# Mutating a nanobody against an AlpA family phage regulatory protein

Target, an AlpA family phage regulatory protein from unclassified Luteibacter: MAAANDDSMWNADAVAAFLGGVSRRHFLERIACKPGFPTPYQLSRKVKLWYPSEVKDWVKRNRINQAA

Starting nanobody, numbered sequentially along the chain: QVQLQESGGGLVQAGGSLRLSCAASGRIDSNAIMGWFRKAPGKEREFVAAIVWSGGSTYYADSVKGRFAFSRDNAKNTVYLQMNSLKPEDTAVYYCVAVTRTRRPGGPYELYHYWGQGTQVTVSS

Computed backbone of the complex, before any changes:
Amino acid sequence: MAAANDDSMWNADAVAAFLGGVSRRHFLERIACKPGFPTPYQLSRKVKLWYPSEVKDWVKRNRINQAA
Amino acid sequence: QVQLQESGGGLVQAGGSLRLSCAASGRIDSNAIMGWFRKAPGKEREFVAAIVWSGGSTYYADSVKGRFAFSRDNAKNTVYLQMNSLKPEDTAVYYCVAVTRTRRPGGPYELYHYWGQGTQVTVSS
């Protein structure tokens, strides 16, 4: 089970850092809306969490280069 | 489908402690997140703490970090928020939330939020 192997989750800042250090705003406005990007666990307008394994899998499928 | 019942709220003097409980009825999926939010008069509902159900990792708002501890008891299907060193600004209705996510084959993930009724915490100076 891929989700059971993630002991913790990433907030938007952590996802943005993983994606090559893009800003939190850029990630949320331009990347998170892309087709197939994992839907976050959203507890409130300000609290969004992603499983790292799902983000990494999306990057692999979409060939996004993490090193600029 | 999850129903949540909070307990443990009350009146306490500043510097005191309270422990909130949230008992869940129904199955909690391994990928669920449990959380605590609070609503004070004149303020928007704000995030307090979250726990990843499967791994037990916790996340806290800066305003409560070091004072509050979020934990779970899988056998009792219950989560706890230990609140120490309470301040008057912690006065609020505290809500338990369970966030689950499911996916039909070939479809997107769908998020489901299950909220408790809330429990009042009042911290007097």
């Amino acid at each position: 089970m891929a989700a059971a192997n993630d002991d913790s989750m990433w907030n938007a800042d952590a996802v943005a850092a993983f994606l090559g250090g893009v800003s939190r705003r850029h990630f949320l406005e331009r990347i998170a809306c892309k087709p197939g990007f994992p839907t976050p666990y959203q507890l409130s307008r300000k609290v969004k969490l992603w499983y790292p394994s799902e983000v990494k899998d999306w990057v692999k499928r979409n060939r996004i280069n993490q090193a600029a | 489908q999850v129903q949540l019942q909070e307990s443990g709220g009350g009146l306490v003097q500043a510097g005191g402690s309270l422990r909130l409980s949230c008992a869940a009825s129904g199955r909690i999926d391994s990928n669920a997140i449990m959380g605590w939010f609070r609503k004070a008069p004149g303020k928007e509902r704000e995030f307090v703490a979250a726990i990843v159900w499967s791994g037990g990792s916790t996340y806290y708002a800066d305003s409560v970090k070091g004072r509050f501890a979020f934990s779970r008891d899988n056998a009792k299907n219950t989560v706890y928020l230990q609140m120490n060193s309470l301040k008057p600004e912690d006065t609020a209705v505290y809500y338990c939330v369970a966030v689950t996510r499911t996916r039909r084959p070939g479809g997107p993930y769908e998020l489901y939020h299950y909220w408790g009724q809330g429990t009042q915490v009042t911290v007097s100076s």

All structures here are modeled, so every effect on binding is a prediction, not a measurement.

## Step 1: V97W/L111M

In the binder's CDR3, Val97 has no steady target contact, while Leu111 rests against target Tyr41. What happens with tryptophan and methionine?

Result: Predicted affinity falls, so the starting design remains the running best. The variant has no reliable pose, and neither mutation can be singled out.

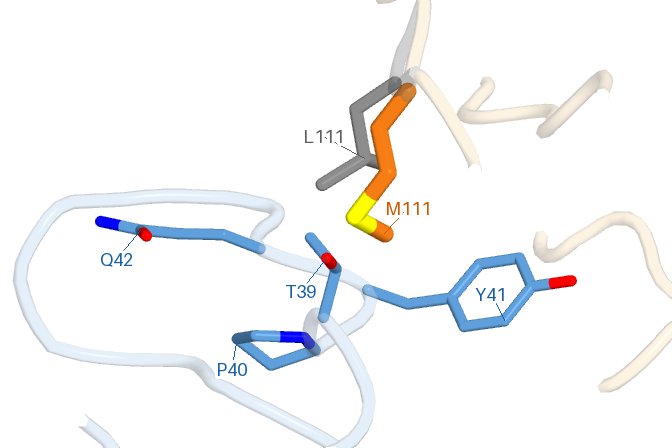
L111M overlaid on the earlier pose near target Tyr41 and Gln42, with the old side chain gray, the new orange and target residues blue. These views use one predicted model apiece and draw its polar contacts as dashes; some don't hold up in repeat predictions, and the text doesn't count them.

## Step 2: Y109P

Binder Tyr109 in CDR3 only grazes target Thr39. Does proline make a difference?

Result: Predicted affinity holds level, and Tyr109 stays. The pose is too uncertain to interpret.

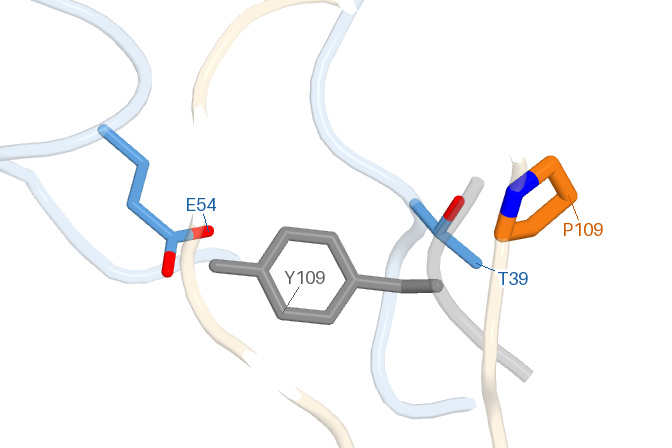
Y109P with target Thr39 and Glu54.

## Step 3: S54A/Y109F

Binder Ser54 in CDR2 brushes target Asp6, as Tyr109 does Thr39. What if both lose their hydroxyls?

Result: The pair is dropped as predicted affinity falls. No dependable pose shows why.

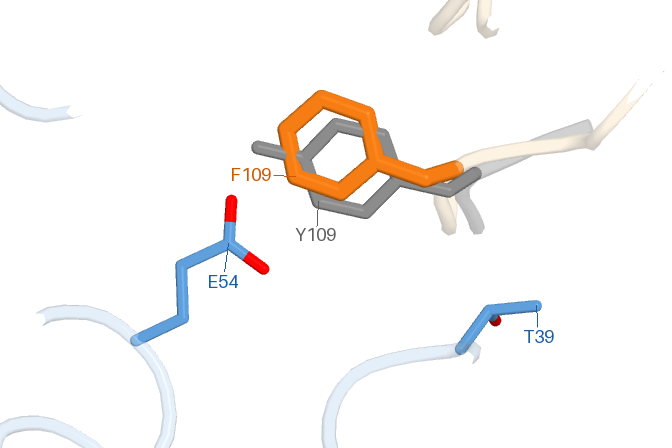
Y109F overlaid on the earlier pose near target Thr39 and Glu54.

## Step 4: R101Y

Binder Arg101 in CDR3 hydrogen-bonds to the target's Thr39 backbone, lies against Tyr41 and forms a salt bridge with Glu54. Can tyrosine substitute?

Result: Predicted affinity falls, and arginine stays. A rigid ring may fit poorly here, though the pose is unreliable.

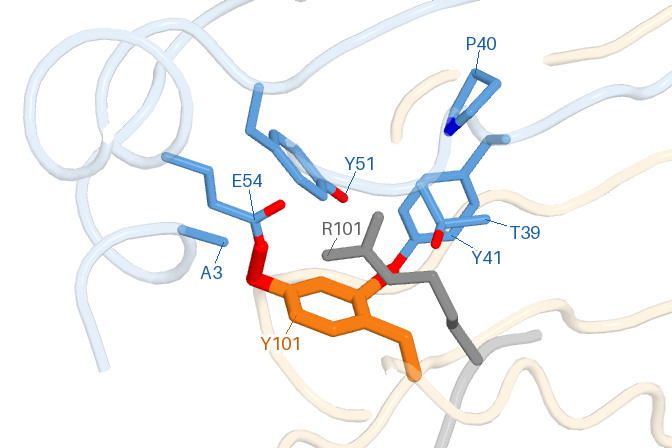
R101Y with target Thr39, Tyr41 and Glu54.

## Step 5: G55R/Y59I

In the binder's CDR2, Gly55 skims target Asp7, while Tyr59 bonds to the Met9 backbone and contacts Met9 and Leu49. How do arginine and isoleucine fare?

Result: Predicted affinity rises, making this the running best. The new residues hardly touch the target, so their contacts do not explain it. Elsewhere, binder Glu44 pairs with target Lys46, and binder Tyr109 settles against target Thr39.

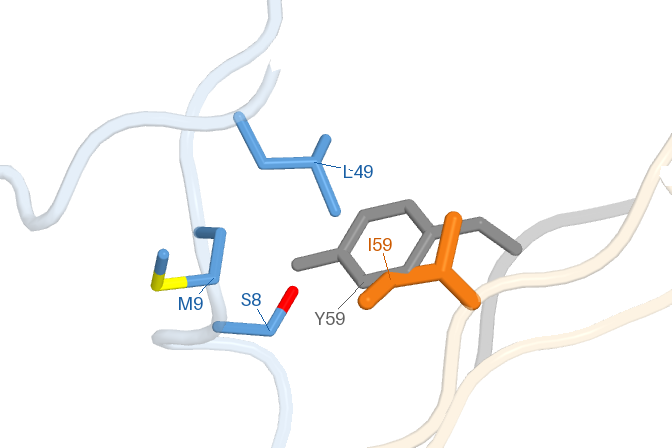
Y59I with target Ser8, Met9 and Leu49.

## Step 6: R55G/L111F

Binder Arg55 grazes target Asp7, and Leu111 contacts target Tyr41 and Gln42. What do glycine and phenylalanine do?

Result: With predicted affinity about unchanged, neither is kept. Phe111 covers target Thr39, Pro40 and Tyr41, while binder Arg101 trades its bond to target Thr39 for one to Tyr41. Gains and losses may cancel.

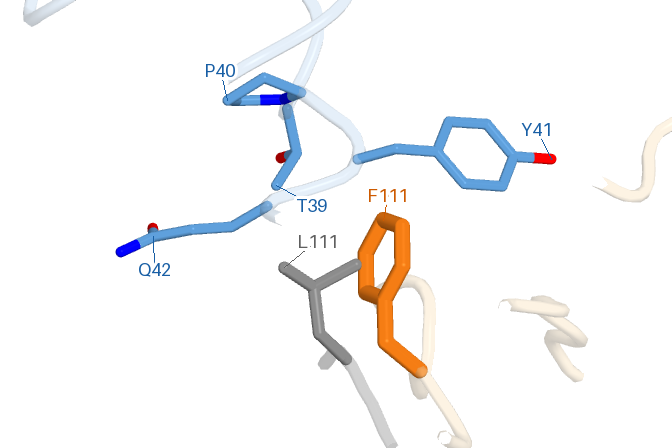
L111F with target Thr39, Pro40, Tyr41 and Gln42.

## Step 7: V52S

Binder Val52 in CDR2 leans on target Met9. How does the smaller, polar serine compare?

Result: Predicted affinity rises, and Ser52 joins the running best. It touches and hydrogen-bonds to target Tyr51. Binder Arg55 now reaches target Tyr51 and Ser53, and binder Thr58 makes a backbone-to-backbone bond with target Met9. The smaller side chain probably lets CDR2 sit closer.

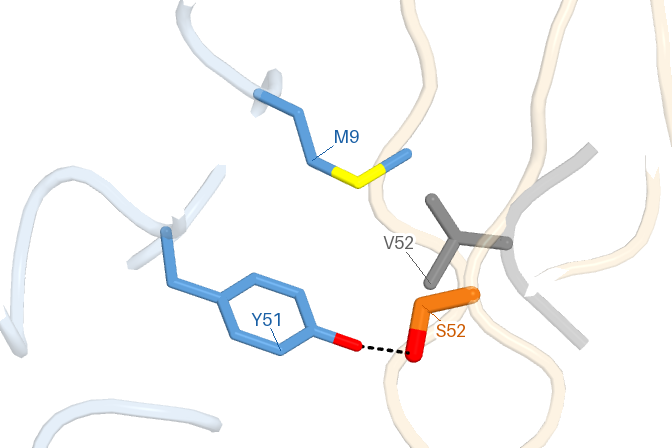
V52S with target Met9 and Tyr51.

## Step 8: I33V

Binder Ile33 in CDR1 sits among target Met9, Tyr41, Leu43 and Tyr51. What does removing one carbon do?

Result: Val33 is carried forward, as predicted affinity rises. It contacts just target Met9 and Tyr41, which suggests that isoleucine crowds this hydrophobic patch.

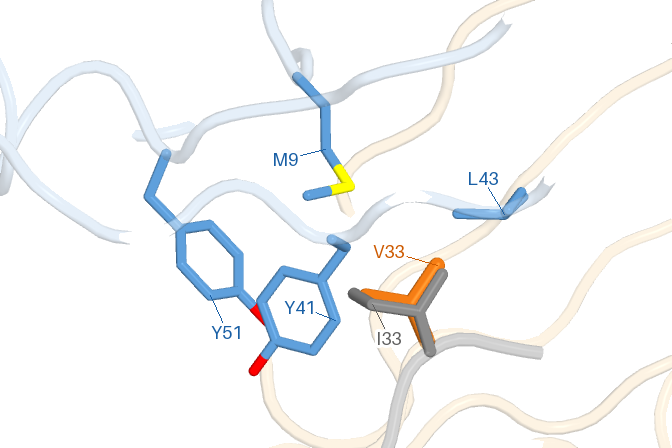
I33V with target Met9, Tyr41, Leu43 and Tyr51.

## Step 9: S52T

Binder Ser52 touches and hydrogen-bonds to target Tyr51. Is threonine, which also has a hydroxyl, equivalent?

Result: Predicted affinity falls sharply, so serine stays. Thr52 contacts target Met9 and Tyr51 without the hydrogen bond. Binder Arg55, Ser57 and Thr58 lose their bonds to target Ser53, Asp6 and Met9, respectively. The added methyl likely displaces the loop.

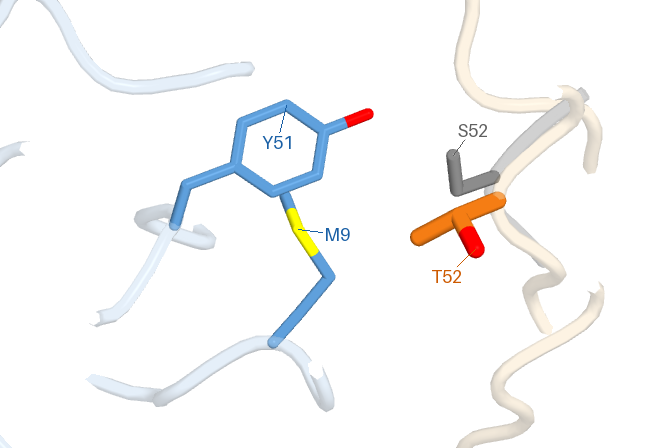
S52T with target Met9 and Tyr51.

## Step 10: N31D

Binder Asn31 in CDR1 hydrogen-bonds through its backbone to target Tyr41. Does a negative charge matter here?

Result: Predicted affinity barely moves, and Asn31 stays. Asp31 keeps that bond and adds another to target Tyr41, perhaps offset by binder Ser52 losing its bond to target Tyr51.

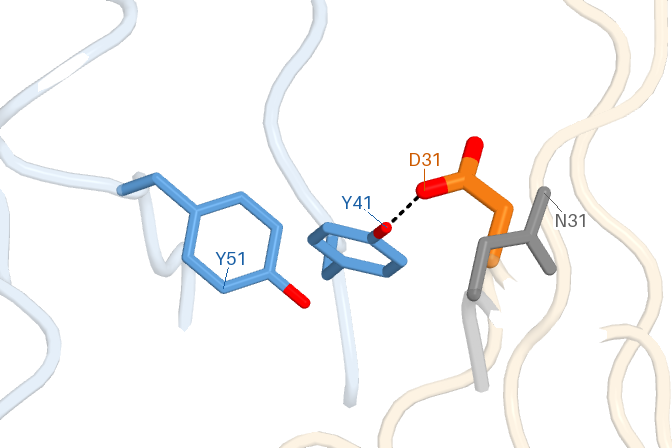
N31D with target Tyr41 and Tyr51.

## Step 11: V33I/R55G

Binder Val33 contacts target Met9 and Tyr41. Binder Arg55 now pairs with target Asp6, rests on Tyr51 and bonds to Ser53. What if both revert?

Result: Predicted affinity falls, and the running best stands. Ile33 additionally touches target Leu43, Leu49 and Tyr51, but Gly55 makes only glancing contact, and binder Ser52 and Ser57 lose hydrogen bonds. Crowding, the missing arginine or both could be responsible.

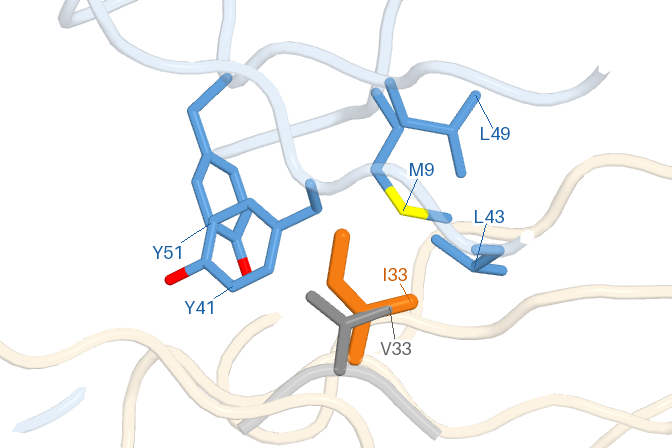
V33I with target Met9, Tyr41, Leu43, Leu49 and Tyr51.

## Step 12: D29S

Binder Asp29 in CDR1 has no lasting target contact. Does removing its charge matter?

Result: Predicted affinity is essentially the same, and Asp29 stays. Serine makes no steady contact either, which probably explains the tolerance.

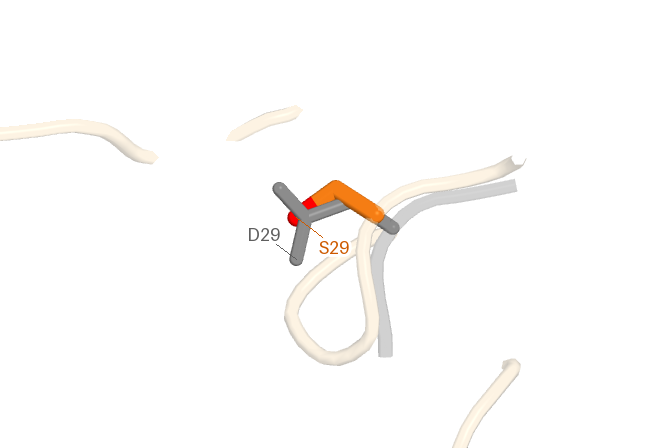
D29S, with no target residue close enough to draw.

## Step 13: S52V/R55G

Binder Ser52 and Arg55 both touch target Tyr51, and Arg55 also engages target Asp6 and Ser53. How do the original residues fare here?

Result: A steep fall in predicted affinity rules out the pair. Val52 meets target Met9 and Tyr51, Gly55 has no steady contact, and binder Thr58 loses its bond to target Met9. This resembles the crowding inferred for threonine, though losing arginine may contribute.

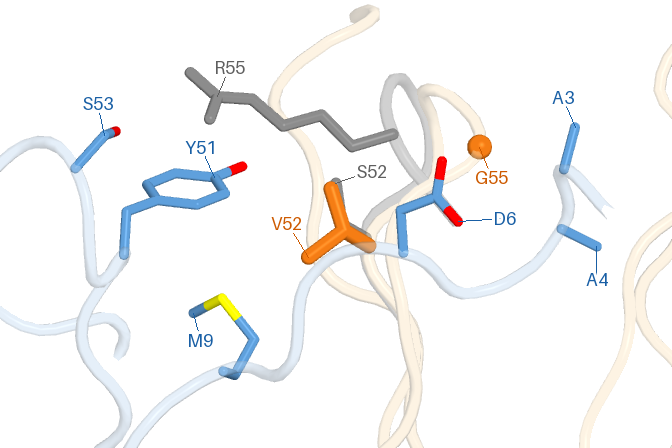
S52V and R55G with target Asp6, Met9, Tyr51 and Ser53.

## Step 14: R101V

Binder Arg101 contacts target Thr39 and Tyr41, bonding to the Thr39 backbone and pairing with Glu54. Can valine stand in?

Result: Predicted affinity stays level, and the mutation is not kept. Val101 retains only the contact with target Tyr41, so arginine's polar links appear dispensable in this design.

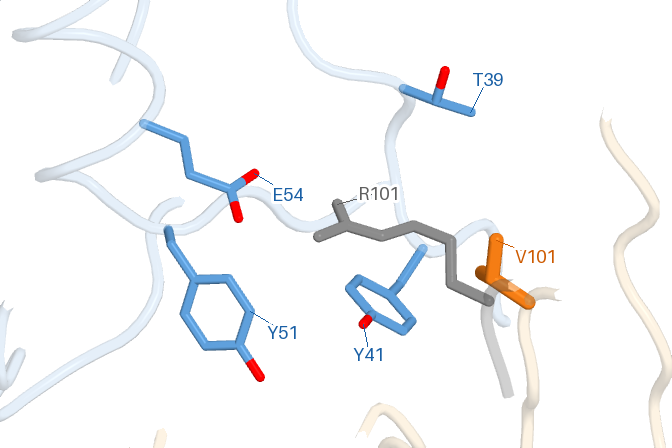
R101V with target Thr39, Tyr41 and Glu54.

## Step 15: S52M/T58L

In the binder's CDR2, Ser52 bonds to target Tyr51, and Thr58 pairs backbones with target Met9. What do larger hydrophobic residues do?

Result: Predicted affinity falls a long way, and both are discarded. Met52 contacts target Met9 and Tyr51, Leu58's backbone bond shifts to target Ser8, and binder Arg55 loses target Asp6 and Ser53. Bulk at 52 is again a plausible cause, but Leu58 may share it.

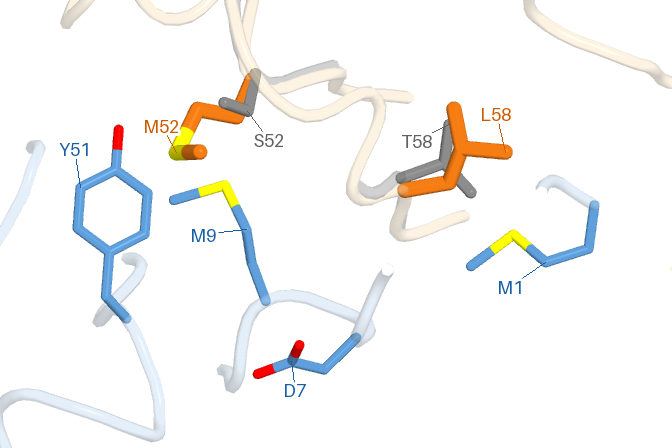
S52M and T58L with target Asp7, Met9 and Tyr51.

## Step 16: H113N

Binder His113 in CDR3 bonds to the target's Gln42 backbone and touches Leu43. How does asparagine compare?

Result: Little changes in predicted affinity, so His113 stays. Asn113 bonds to the backbone of target Gln42 and Leu43, suggesting that either polar side chain suits this strand.

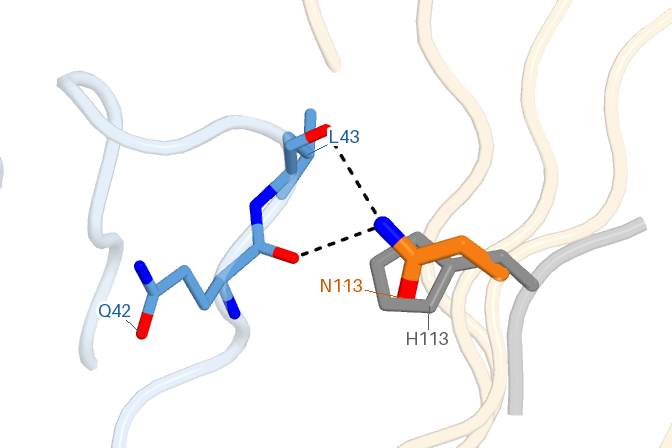
H113N with target Gln42 and Leu43.

## Step 17: S57Y

Binder Ser57 in CDR2 bonds to the target's Asp6 backbone and touches Ser8. What does an aromatic ring do here?

Result: Predicted affinity falls, leaving serine in place. Tyr57 spreads over target Asp7, Ser8, Met9 and Tyr51, but the bond to Asp6 disappears, as do binder Ser52's hydrogen bond and Arg55's salt bridge. The extra packing apparently cannot repay those losses.

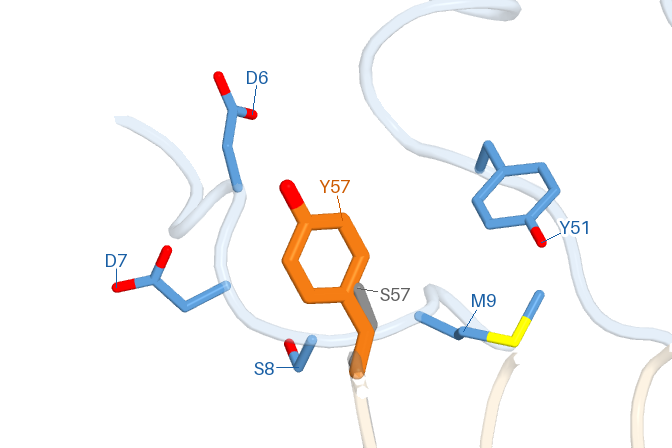
S57Y with target Asp6, Asp7, Ser8, Met9 and Tyr51.

## Step 18: I59Y/R101K

Binder Ile59 now contacts target Met9, Asn11 and Leu49, while Arg101 engages target Thr39, Tyr41 and Glu54. What follows from tyrosine and lysine?

Result: Predicted affinity rises, and both enter the running best. Tyr59 keeps the packing and adds a hydrogen bond to target Asn11. Lys101 holds target Thr39 and Tyr41 without the salt bridge. The new bond may help, but neither mutation is tested alone.

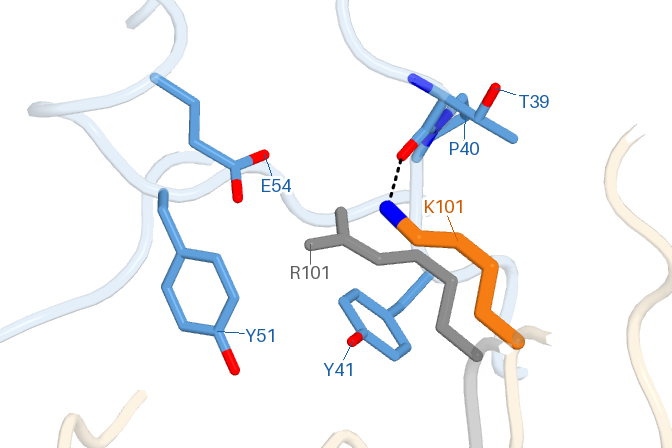
R101K with target Thr39, Tyr41 and Glu54.

## The overall best

The best design carries I33V/V52S/G55R/R101K, with Tyr59 restored. Its modeled interface is confident, and its predicted affinity is far above that of the start.

Final sequence: QVQLQESGGGLVQAGGSLRLSCAASGRIDSNAVMGWFRKAPGKEREFVAAISWSRGSTYYADSVKGRFAFSRDNAKNTVYLQMNSLKPEDTAVYYCVAVTKTRRPGGPYELYHYWGQGTQVTVSS

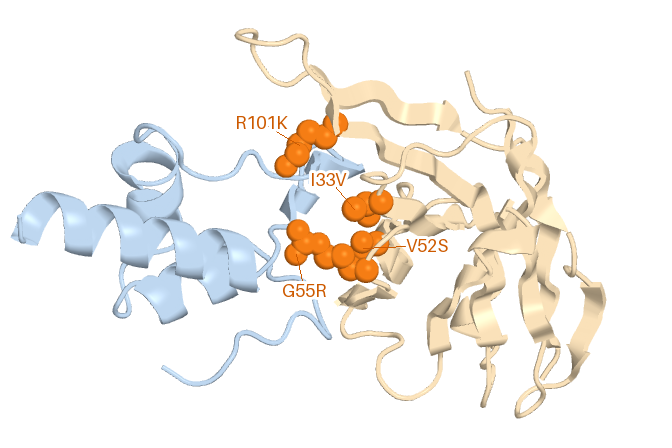
The final complex, with the target pale blue, the binder pale orange and side chains that differ from the start as orange spheres.

## What this target wants from a binder

The predictions favor modest hydrophobic bulk against target Met9, Tyr41 and Leu43, with valine preferred to isoleucine at binder position 33. The binder's framework Phe37 and Phe47, never varied, also cover target Leu43.

In CDR2, they favor small serines at 52 and 57, facing target Tyr51 and the Asp6 backbone, with Thr58 pairing backbones with the target loop. Arg55 complements target Asp6 and Glu54, and Tyr59 spans target Met9, Asn11 and Leu49, although neither residue's contribution is isolated.

In CDR3, lysine, arginine or valine at 101 can lie against target Tyr41, and histidine or asparagine at 113 can bond to the target's Gln42 backbone.

The predictions argue against anything larger than serine at 52, against tyrosine at 57 and, from a less certain model, against tyrosine at 101. Added packing appears to be a poor trade when it disrupts the polar contacts of CDR2.